Editing a minibinder against Treponema CheW

The target is the chemotaxis protein CheW from Treponema.

Target sequence: MAERTWFVFTTGQKKYALLSSEIKEILRNVPVFALPFVPEYIDGILNRYGEPYAVIDPSPLLGDAKQNSALFIVLKSESHICLRITDVLEFQTIADSKLKYFSNSEGQSYYECSFEFDGTEVLVLNPLAFIEKVEKDIEAS

Starting binder: MIEKKLKNIDDKELKILVEALKVAIEELEKMKENLSEGKKKALESLKKALEFIVKFKAFKKAGILIKLILKGLKKINPEAEKIIEKYLEEKQ

Computed backbone of the complex, before any changes:
């Protein structure tokens, strides 16, 4: 049966996941260089081996308070963004039949699907939605 | 607009845009005494962000960050975009 491995983490108090193959690296305690006049969910720039990444805090976009954690998911995406996260939980291999997909009819959706892990719902994040949000907000003002 | 041009810009044009941003920052530095303290700090931060990108030759990979720097310069002084555009015209 088809299975995929998910990186399970928290942002705020809720559990989220990204497909493990979409993650380039997880960074800890990397300095973030603040930028002025950016949307509240953009914390600034971090440096990974001479490559700059825009640091996005998903928490306010997902309905939680801003966080000040020291953990970052560097995405394989060519957009050069990373996500600030609260805690790492684990990697989980989940059968594709256990994924519950969401409708795309609700406008900006930060979630692709969900699955159950240890009695708790885990929401799979859509990295493209965060990239699109940044691009929209840059062009709007 | 410069932001729209970033979608269709090649590597050589992007380097010229980065140099135009440097020129705009230097012109705003000359007016530093006429800026509020908050805007002085913002200009310093944007200058360091751009220098980071230049130092590591990360222009193409820093597209979102370049857009954010441009937005910040326009917030400090709305005429910053005109300085950038004038420099770009002189390099054609």
């Amino acid at each position: 049966m088809a299975e995929r491995t998910w990186f399970v983490f928290t942002t705020g108090q809720k559990k989220y996941a990204l497909l493990s193959s979409e993650i380039k690296e997880i960074l800890r305690n990397v300095p973030v260089f603040a930028l002025p006049f950016v949307p509240e969910y953009i914390d600034g720039i971090l440096n990974r081996y001479g490559e700059p990444y825009a640091v996005i805090d998903p928490s306010p976009l997902l309905g939680d308070a801003k966080q000040n954690s020291a953990l970052f998911i560097v995405l394989k995406s060519e957009s050069h963004i990373c996500l600030r996260i609260t805690d790492v939980l684990e990697f989980q291999t989940i059968a594709d039949s256990k994924l519950k997909y969401f409708s795309n009819s609700e406008g900006q959706s930060y979630y692709e699907c969900s699955f159950e892990f240890d009695g708790t719902e885990v929401l799979v994040l859509n990295p493209l939605a965060f990239i699109e949000k940044v691009e929209k907000d840059i062009e709007a003002s | 607009m410069i932001e729209k041009k970033l979608k269709n810009i090649d590597d050589k044009e992007l380097k010229i845009l980065v140099e135009a941003l440097k020129v705009a920052i230097e012109e705003l530095e000359k007016m530093k005494e006429n800026l509020s303290e908050g805007k002085k700090k913002a200009l310093e931060s944007l200058k360091k962000a751009l220098e980071f990108i230049v130092k590591f030759k990360a222009f193409k990979k820093a597209g979102i960050l370049i857009k954010l720097i441009l937005k910040g310069l326009k917030k400090i002084n709305p005429e910053a975009e005109k300085i950038i555009e004038k420099y770009l015209e002189e390099k054609q």

Every structure and outcome here is computed, so the verdicts reflect predictions rather than measured affinities.

The first mutant applies I2L/I53V/F56Y/L68F to the starting design, our initial template, and its interface with the target is plausibly far less stable. Binder Leu68, on helix 3, sits among the target's Leu35, Val38, Ile42 and Ile138. The larger phenylalanine loses Leu35 and reaches target Pro39 and Asp137. Binder Tyr56 gives up a faint touch on target Gly50, Leu2 finds target Ile131 and Glu135, and position 53 stays out of steady contact. The binder shifts, and its Ala42 leaves target Pro36 and Phe37. A rigid ring may fit poorly where leucine sat, but no single edit can be blamed. The template is kept.

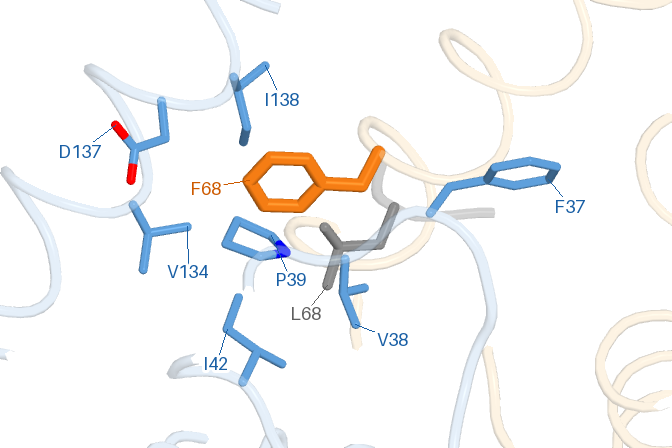
L68F beside target Val38, Pro39, Ile42 and Ile138, with the old side chain gray, the new one orange and target residues blue. Dashes in these pictures mark polar contacts in a single prediction; a bond that most other predictions lack is treated as absent in the text.

If the binder is given N34K, it will likely bind the target much as before. Neither asparagine nor lysine at this helix 1 position makes steady contact, so the added charge apparently has no partner. Elsewhere, binder Lys71 moves its hydrogen bond from the backbone of target Ile138 to that of Asp137. The edit is not carried forward.

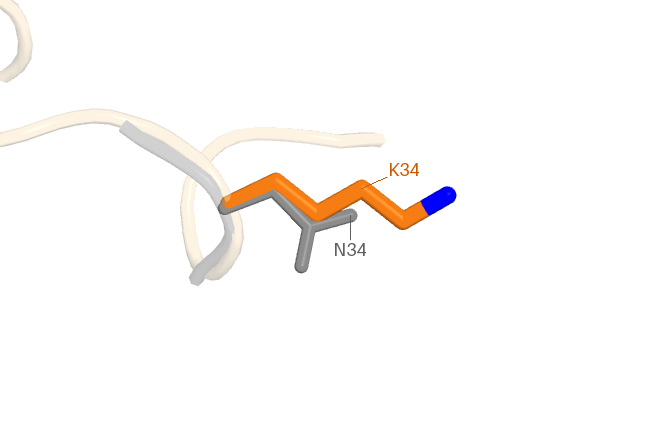
N34K, with no target residue near enough to be drawn.

With A42L applied, binding to the target is presumably enhanced. Binder Ala42, on helix 2, rests against target Pro36 and Phe37, whereas leucine meets only Phe37. The binder settles differently, bringing its Leu46 onto target Phe37, its Ala49 onto Pro36 and its Phe56 onto Asn47, while some other contacts lapse. The gain may come from covering the target's aromatic ring with more nonpolar surface, or from the repositioning as a whole. This mutant becomes the template.

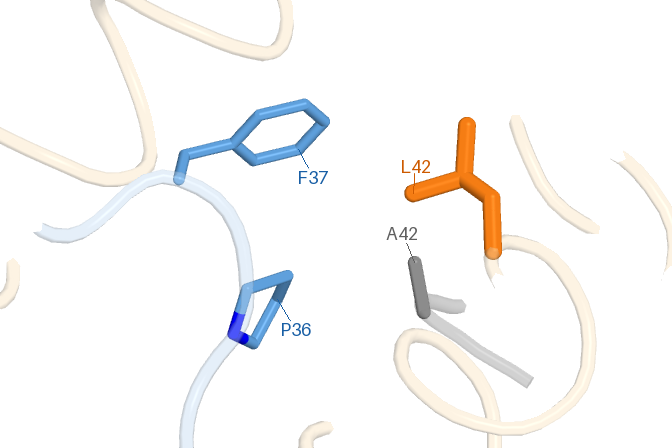
A42L next to target Pro36 and Phe37.

Relative to the new template, L43I/A58S/F59K/L68K is predicted to bind far worse. The mutant cannot be placed reliably, so only the old contacts can guide us. Binder Leu43 has no steady partner and Ala58 grazes target Gly50 and Pro52, but binder Phe59 covers target Leu35 and Ile45, and Leu68 lies against target Pro39 and Ile138. Lysines at 59 and 68 would press charges onto greasy surfaces, a likely cost, although the edits are not separated here. None is kept.

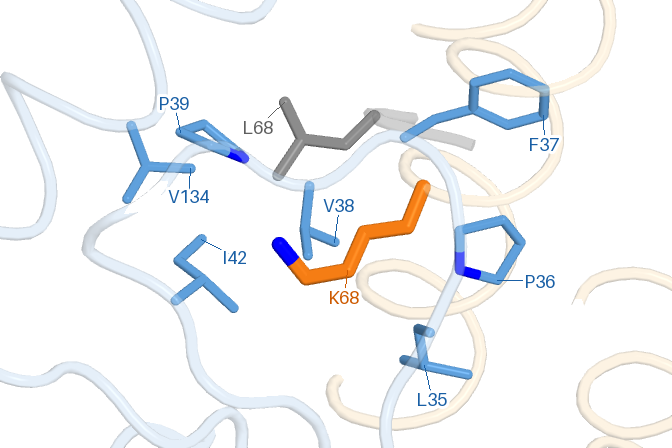
L68K laid onto the template's pose, near target Leu35, Val38, Pro39 and Ile42.

S45I/I69M/L73W/I76M versus the template is roughly a tie in predicted binding. Binder Ser45 only brushes target Leu35 and Pro36, while isoleucine engages both and adds Ala34. On helix 3, Met69 keeps target Leu35 and adds Pro36, and Trp73 and Met76 meet target Phe37 as their predecessors do. However, binder Leu42 loses Phe37, Phe59 loses target Leu35 and Lys61 loses target His80. Gains and losses seem to cancel, and the template stays.

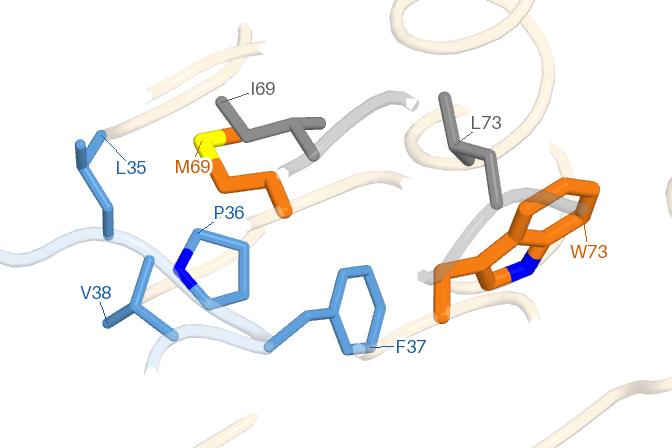
I69M and L73W beside target Leu35, Pro36, Phe37 and Val38.

Modelling F56Y suggests much poorer binding to the target. Binder Phe56, in the loop between helices 2 and 3, lies against target Asn47, Gly50 and Pro52. With tyrosine, no dependable bound arrangement emerges. The only difference is a hydroxyl group, which may be hard to accommodate or costly to take out of water. The template keeps its phenylalanine.

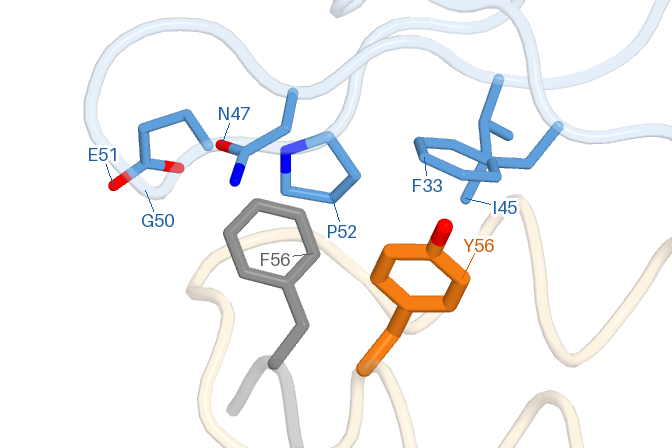
F56Y among target Phe33, Ile45, Asn47, Gly50 and Pro52.

The interface with the target after E3K is plausibly far less stable. Binder Glu3, in the N-terminal loop, has no steady target contact, and the mutant's placement is too uncertain to reveal new ones. The edit reverses a charge, but the contacts do not explain the loss. It is set aside.

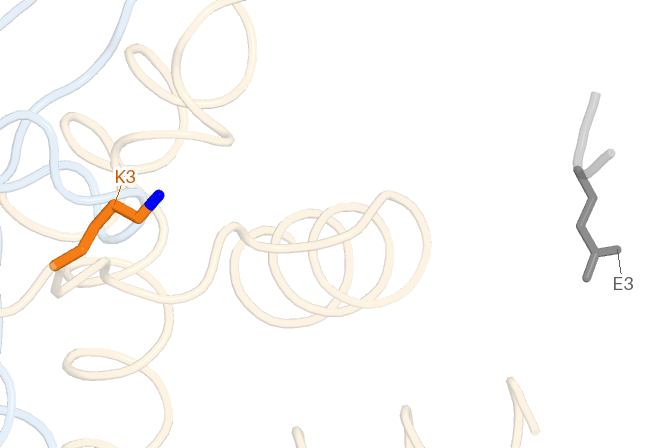
E3K laid onto the template's pose, with no target residue close enough to show.

If the binder is given S45V, it is expected to bind the target far worse. Binder Ser45, on helix 2, skims target Leu35 and Pro36, and the valine mutant yields no trustworthy complex. A side chain branched next to the backbone can strain a helix, yet the similarly branched isoleucine was tolerated here alongside other edits. Any penalty may therefore depend on the surrounding residues. Serine stays.

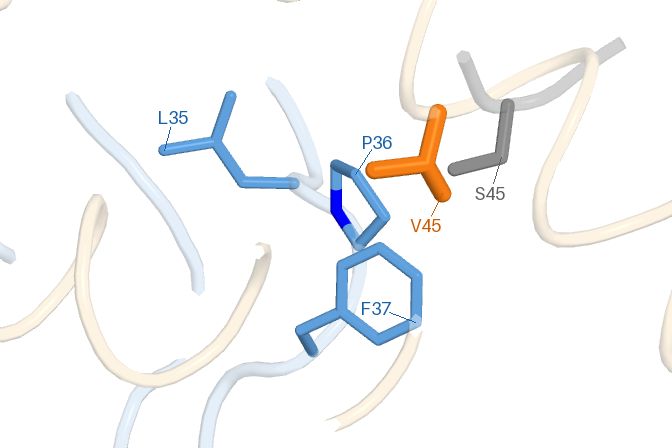
S45V overlaid on the template's pose, beside target Leu35, Pro36 and Phe37.

With L68K applied alone, predicted binding is sharply reduced. Binder Leu68 nestles against target Pro39 and Ile138, and the lysine mutant finds no convincing seat. This isolates one member of the earlier group and shows that it suffices for a large predicted loss. Lysine's charged tip presumably gives up water without compensation from these nonpolar neighbours. The edit is dropped.

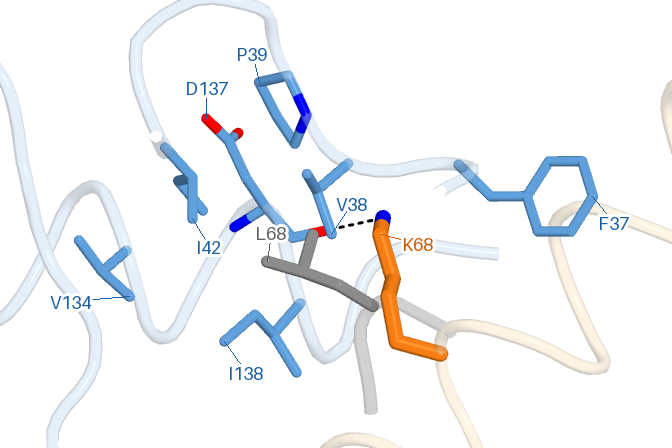
L68K facing target Val38, Pro39, Ile42 and Ile138.

Relative to the template, F56I/F59M/G72W/L73V is predicted to bind far worse. The edits remove the binder's Phe56 ring from target Asn47, Gly50 and Pro52, and its Phe59 ring from Leu35 and Ile45. Beside target Phe37, they also replace binder Gly72 with the bulkiest side chain and shorten Leu73. Lost packing and crowding are both possible, but without a reliable model of the complex the cause remains open. The template is unchanged.

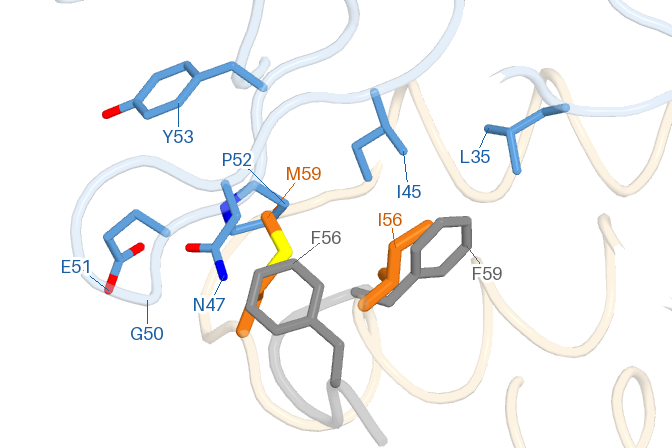
F56I and F59M laid onto the template's pose, near target Leu35, Ile45, Asn47 and Pro52.

A58L versus the template gives a large predicted binding advantage to the template. Binder Ala58, in the loop before helix 3, lightly touches target Gly50 and Pro52. The mutant has no well-defined position on the target, perhaps because leucine needs more room than this turn offers. A light contact need not mean that there is a cavity to fill. Alanine is retained.

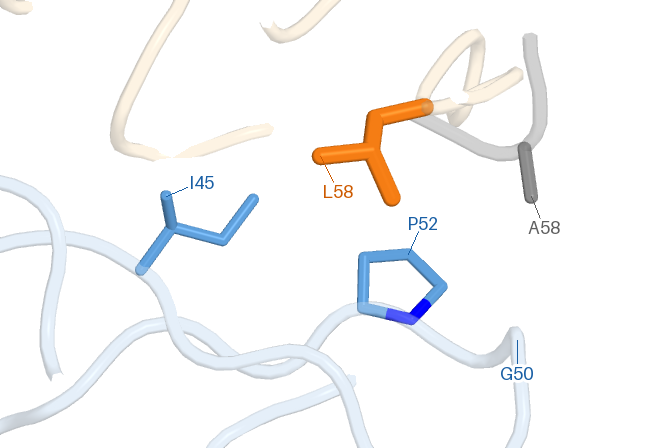
A58L overlaid on the template's pose, with target Ile45, Gly50 and Pro52.

Modelling F52M suggests better binding to the target. Binder Phe52, on helix 2, contacts target Phe33 and Ile45, whereas methionine contacts Phe33 and Leu35. Binder Lys55 and Phe56 now also reach target Phe33, and Phe56 gains target Ile45 while leaving Gly50. Binder Phe59 lets go of Leu35. Methionine is nonpolar but slimmer and more flexible than a ring, which may let its neighbours gather around this patch. The mutant becomes the template, now carrying A42L/F52M.

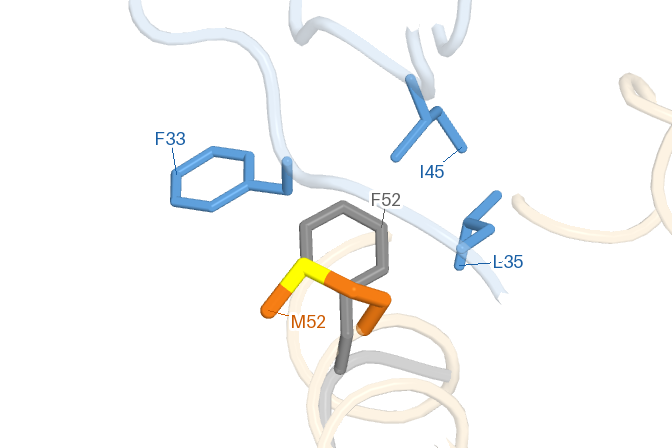
F52M against target Phe33, Leu35 and Ile45.

The interface with the target after D11E/S45A/K61M/L68M is plausibly far less stable. Binder Lys61 forms a salt bridge with target Glu51 and leans on Pro52 and His80, all of which methionine exchanges for target Ala54. Binder Met68 loses leucine's hold on target Pro39 and Ile138 and merely grazes Leu35, Phe37 and Val38. Binder Ala45 sits more firmly on target Pro36 than serine does, position 11 has no steady contact either way, and the pose moves. Weaker anchoring of helix 3 is a reasonable guess. These edits are discarded.

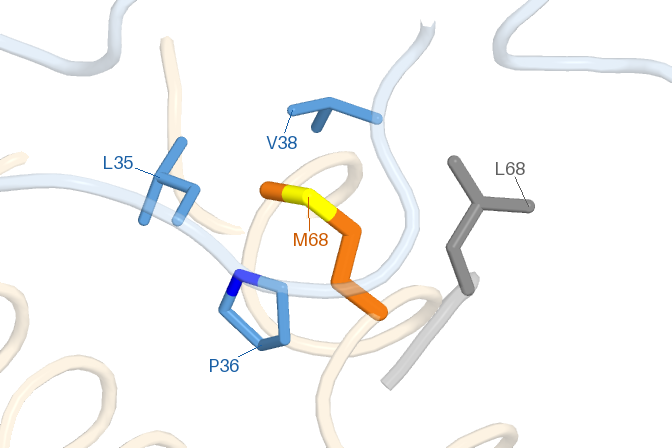
L68M near target Leu35, Pro36 and Val38, with the old binder laid onto the new pose.

If the binder is given A49G, it will likely bind the target far worse, according to the prediction. Binder Ala49, on helix 2, sets its methyl group against target Pro36, while glycine makes only a glancing contact with target Ile45. The binder shifts, and despite some new contacts, its Leu46, Met52 and Lys55 lose target Phe37, Leu35 and Phe33, respectively. The methyl appears to support this particular template's seating. The template stays as it is.

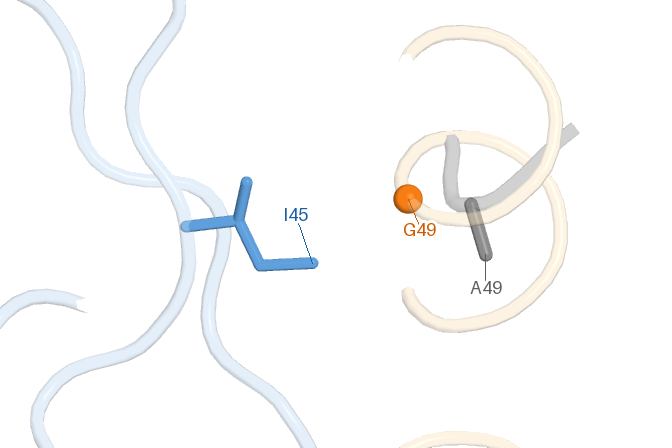
A49G and target Ile45, with the old binder laid onto the new pose.

With L42A/F59V/K61I/L68Y applied, binding is expected to be greatly reduced. Binder Tyr68 keeps leucine's partners, adds target Val38 and Asp137, and hydrogen bonds to the backbone of Val134 and Ile138. In the shifted pose, however, binder position 42 loses target Phe37, Val59 has no steady contact, and Ile61 trades the Glu51 salt bridge for target Ala54 and Ile81. One well-connected side chain evidently does not guarantee a better interface, and the edits are not kept.

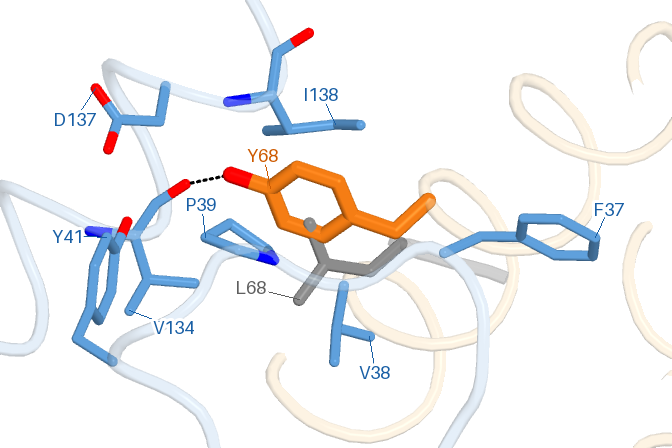
L68Y among target Val38, Pro39, Val134, Asp137 and Ile138.

Relative to the template, which now has Met52, F56Y is predicted to bind far worse. Here binder Phe56 spans the target's Phe33, Ile45, Leu46, Asn47 and Pro52. Tyrosine gains a hydrogen bond to Asn47 but keeps only that partner. Satisfying the hydroxyl seems to cost broad nonpolar contact, consistent with the earlier tyrosine mutants. Phenylalanine remains.

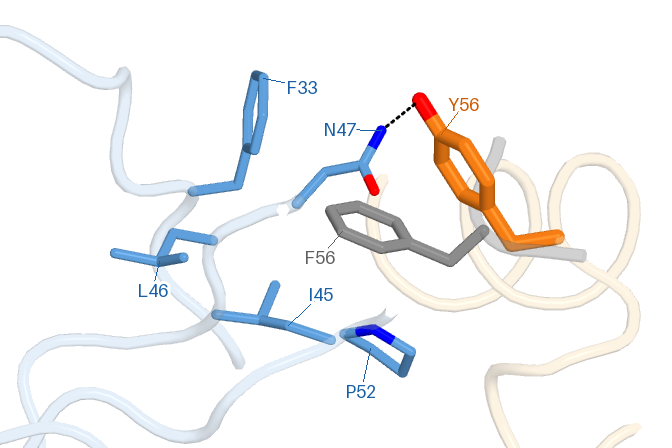
F56Y with target Phe33, Ile45, Leu46, Asn47 and Pro52.

E3K/L42A/A49G/L70A versus the template gives the predicted binding advantage to the mutant. Binder Ala42 touches target Pro36 as well as Phe37, while Gly49 leaves Pro36 and skims target Phe33, Leu35 and Ile45. Binder Lys3 just reaches target Glu139, and position 70 has no steady contact before or after. The pose shifts, costing binder Leu46 its contact with Phe37, among others, but the N-terminal loop engages: binder Lys5 forms a salt bridge with Glu139, and Leu6 rests on target Glu135 and makes a backbone hydrogen bond to it. That attachment may explain the gain, though no edit can take the credit. E3K and A49G each fared badly alone, so their effects appear to depend on context. This mutant becomes the template.

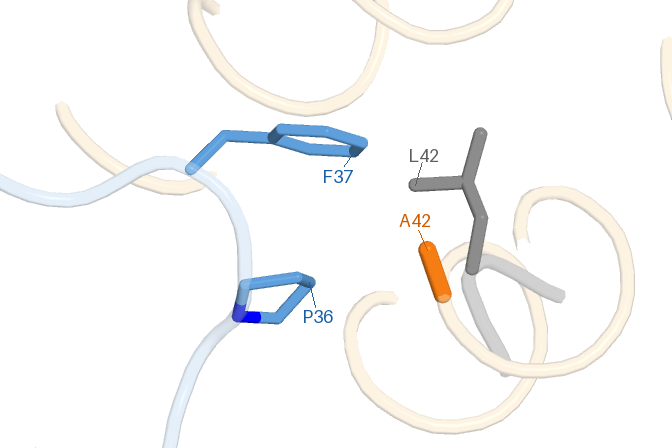
L42A beside target Pro36 and Phe37, with the old binder laid onto the new pose.

That mutant is the best design overall, with a confidently modelled interface and far better predicted binding than the start. Because position 42 has returned to alanine, its net edits are E3K/A49G/F52M/L70A.

Final binder: MIKKKLKNIDDKELKILVEALKVAIEELEKMKENLSEGKKKALESLKKGLEMIVKFKAFKKAGILIKLIAKGLKKINPEAEKIIEKYLEEKQ

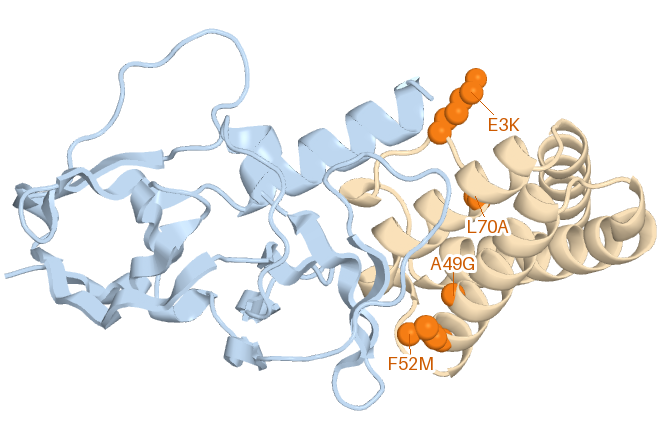
The final complex, with the target pale blue, the binder pale orange and side chains that differ from the start as orange spheres.

The predictions favor a binder that covers CheW's nonpolar surface with closely fitting side chains. On helix 3, that means leucine at 68 against target Val38 and Ile138, supported by binder Leu65 on target Ile45, Pro52, Tyr53 and Ala54, and binder Ile64 on target Ile131. They favor flexible methionine at 52 near target Phe33 and Ile45, phenylalanine at 56 near target Pro52, and a small alanine at 58. Binder Ala42, Ser45, Leu46 and Lys75 cover the target's Pro36 and Phe37 loop, although the preferred size at 42 and 49 varies with the other edits. Positive charge appears useful where it has an acidic partner, as with binder Lys5 at target Glu139 and binder Lys67 at target Glu135.

The predictions disfavor lysine at 68, tyrosine at 56, leucine at 58 and valine alone at 45. Phenylalanine, tyrosine and methionine at 68, and replacements of binder Phe59 or Lys61, appear only in losing combinations, so they warrant caution without being individually to blame. Overall, the predictions reward side chains that suit the same pose more than they reward added bulk or an isolated hydrogen bond.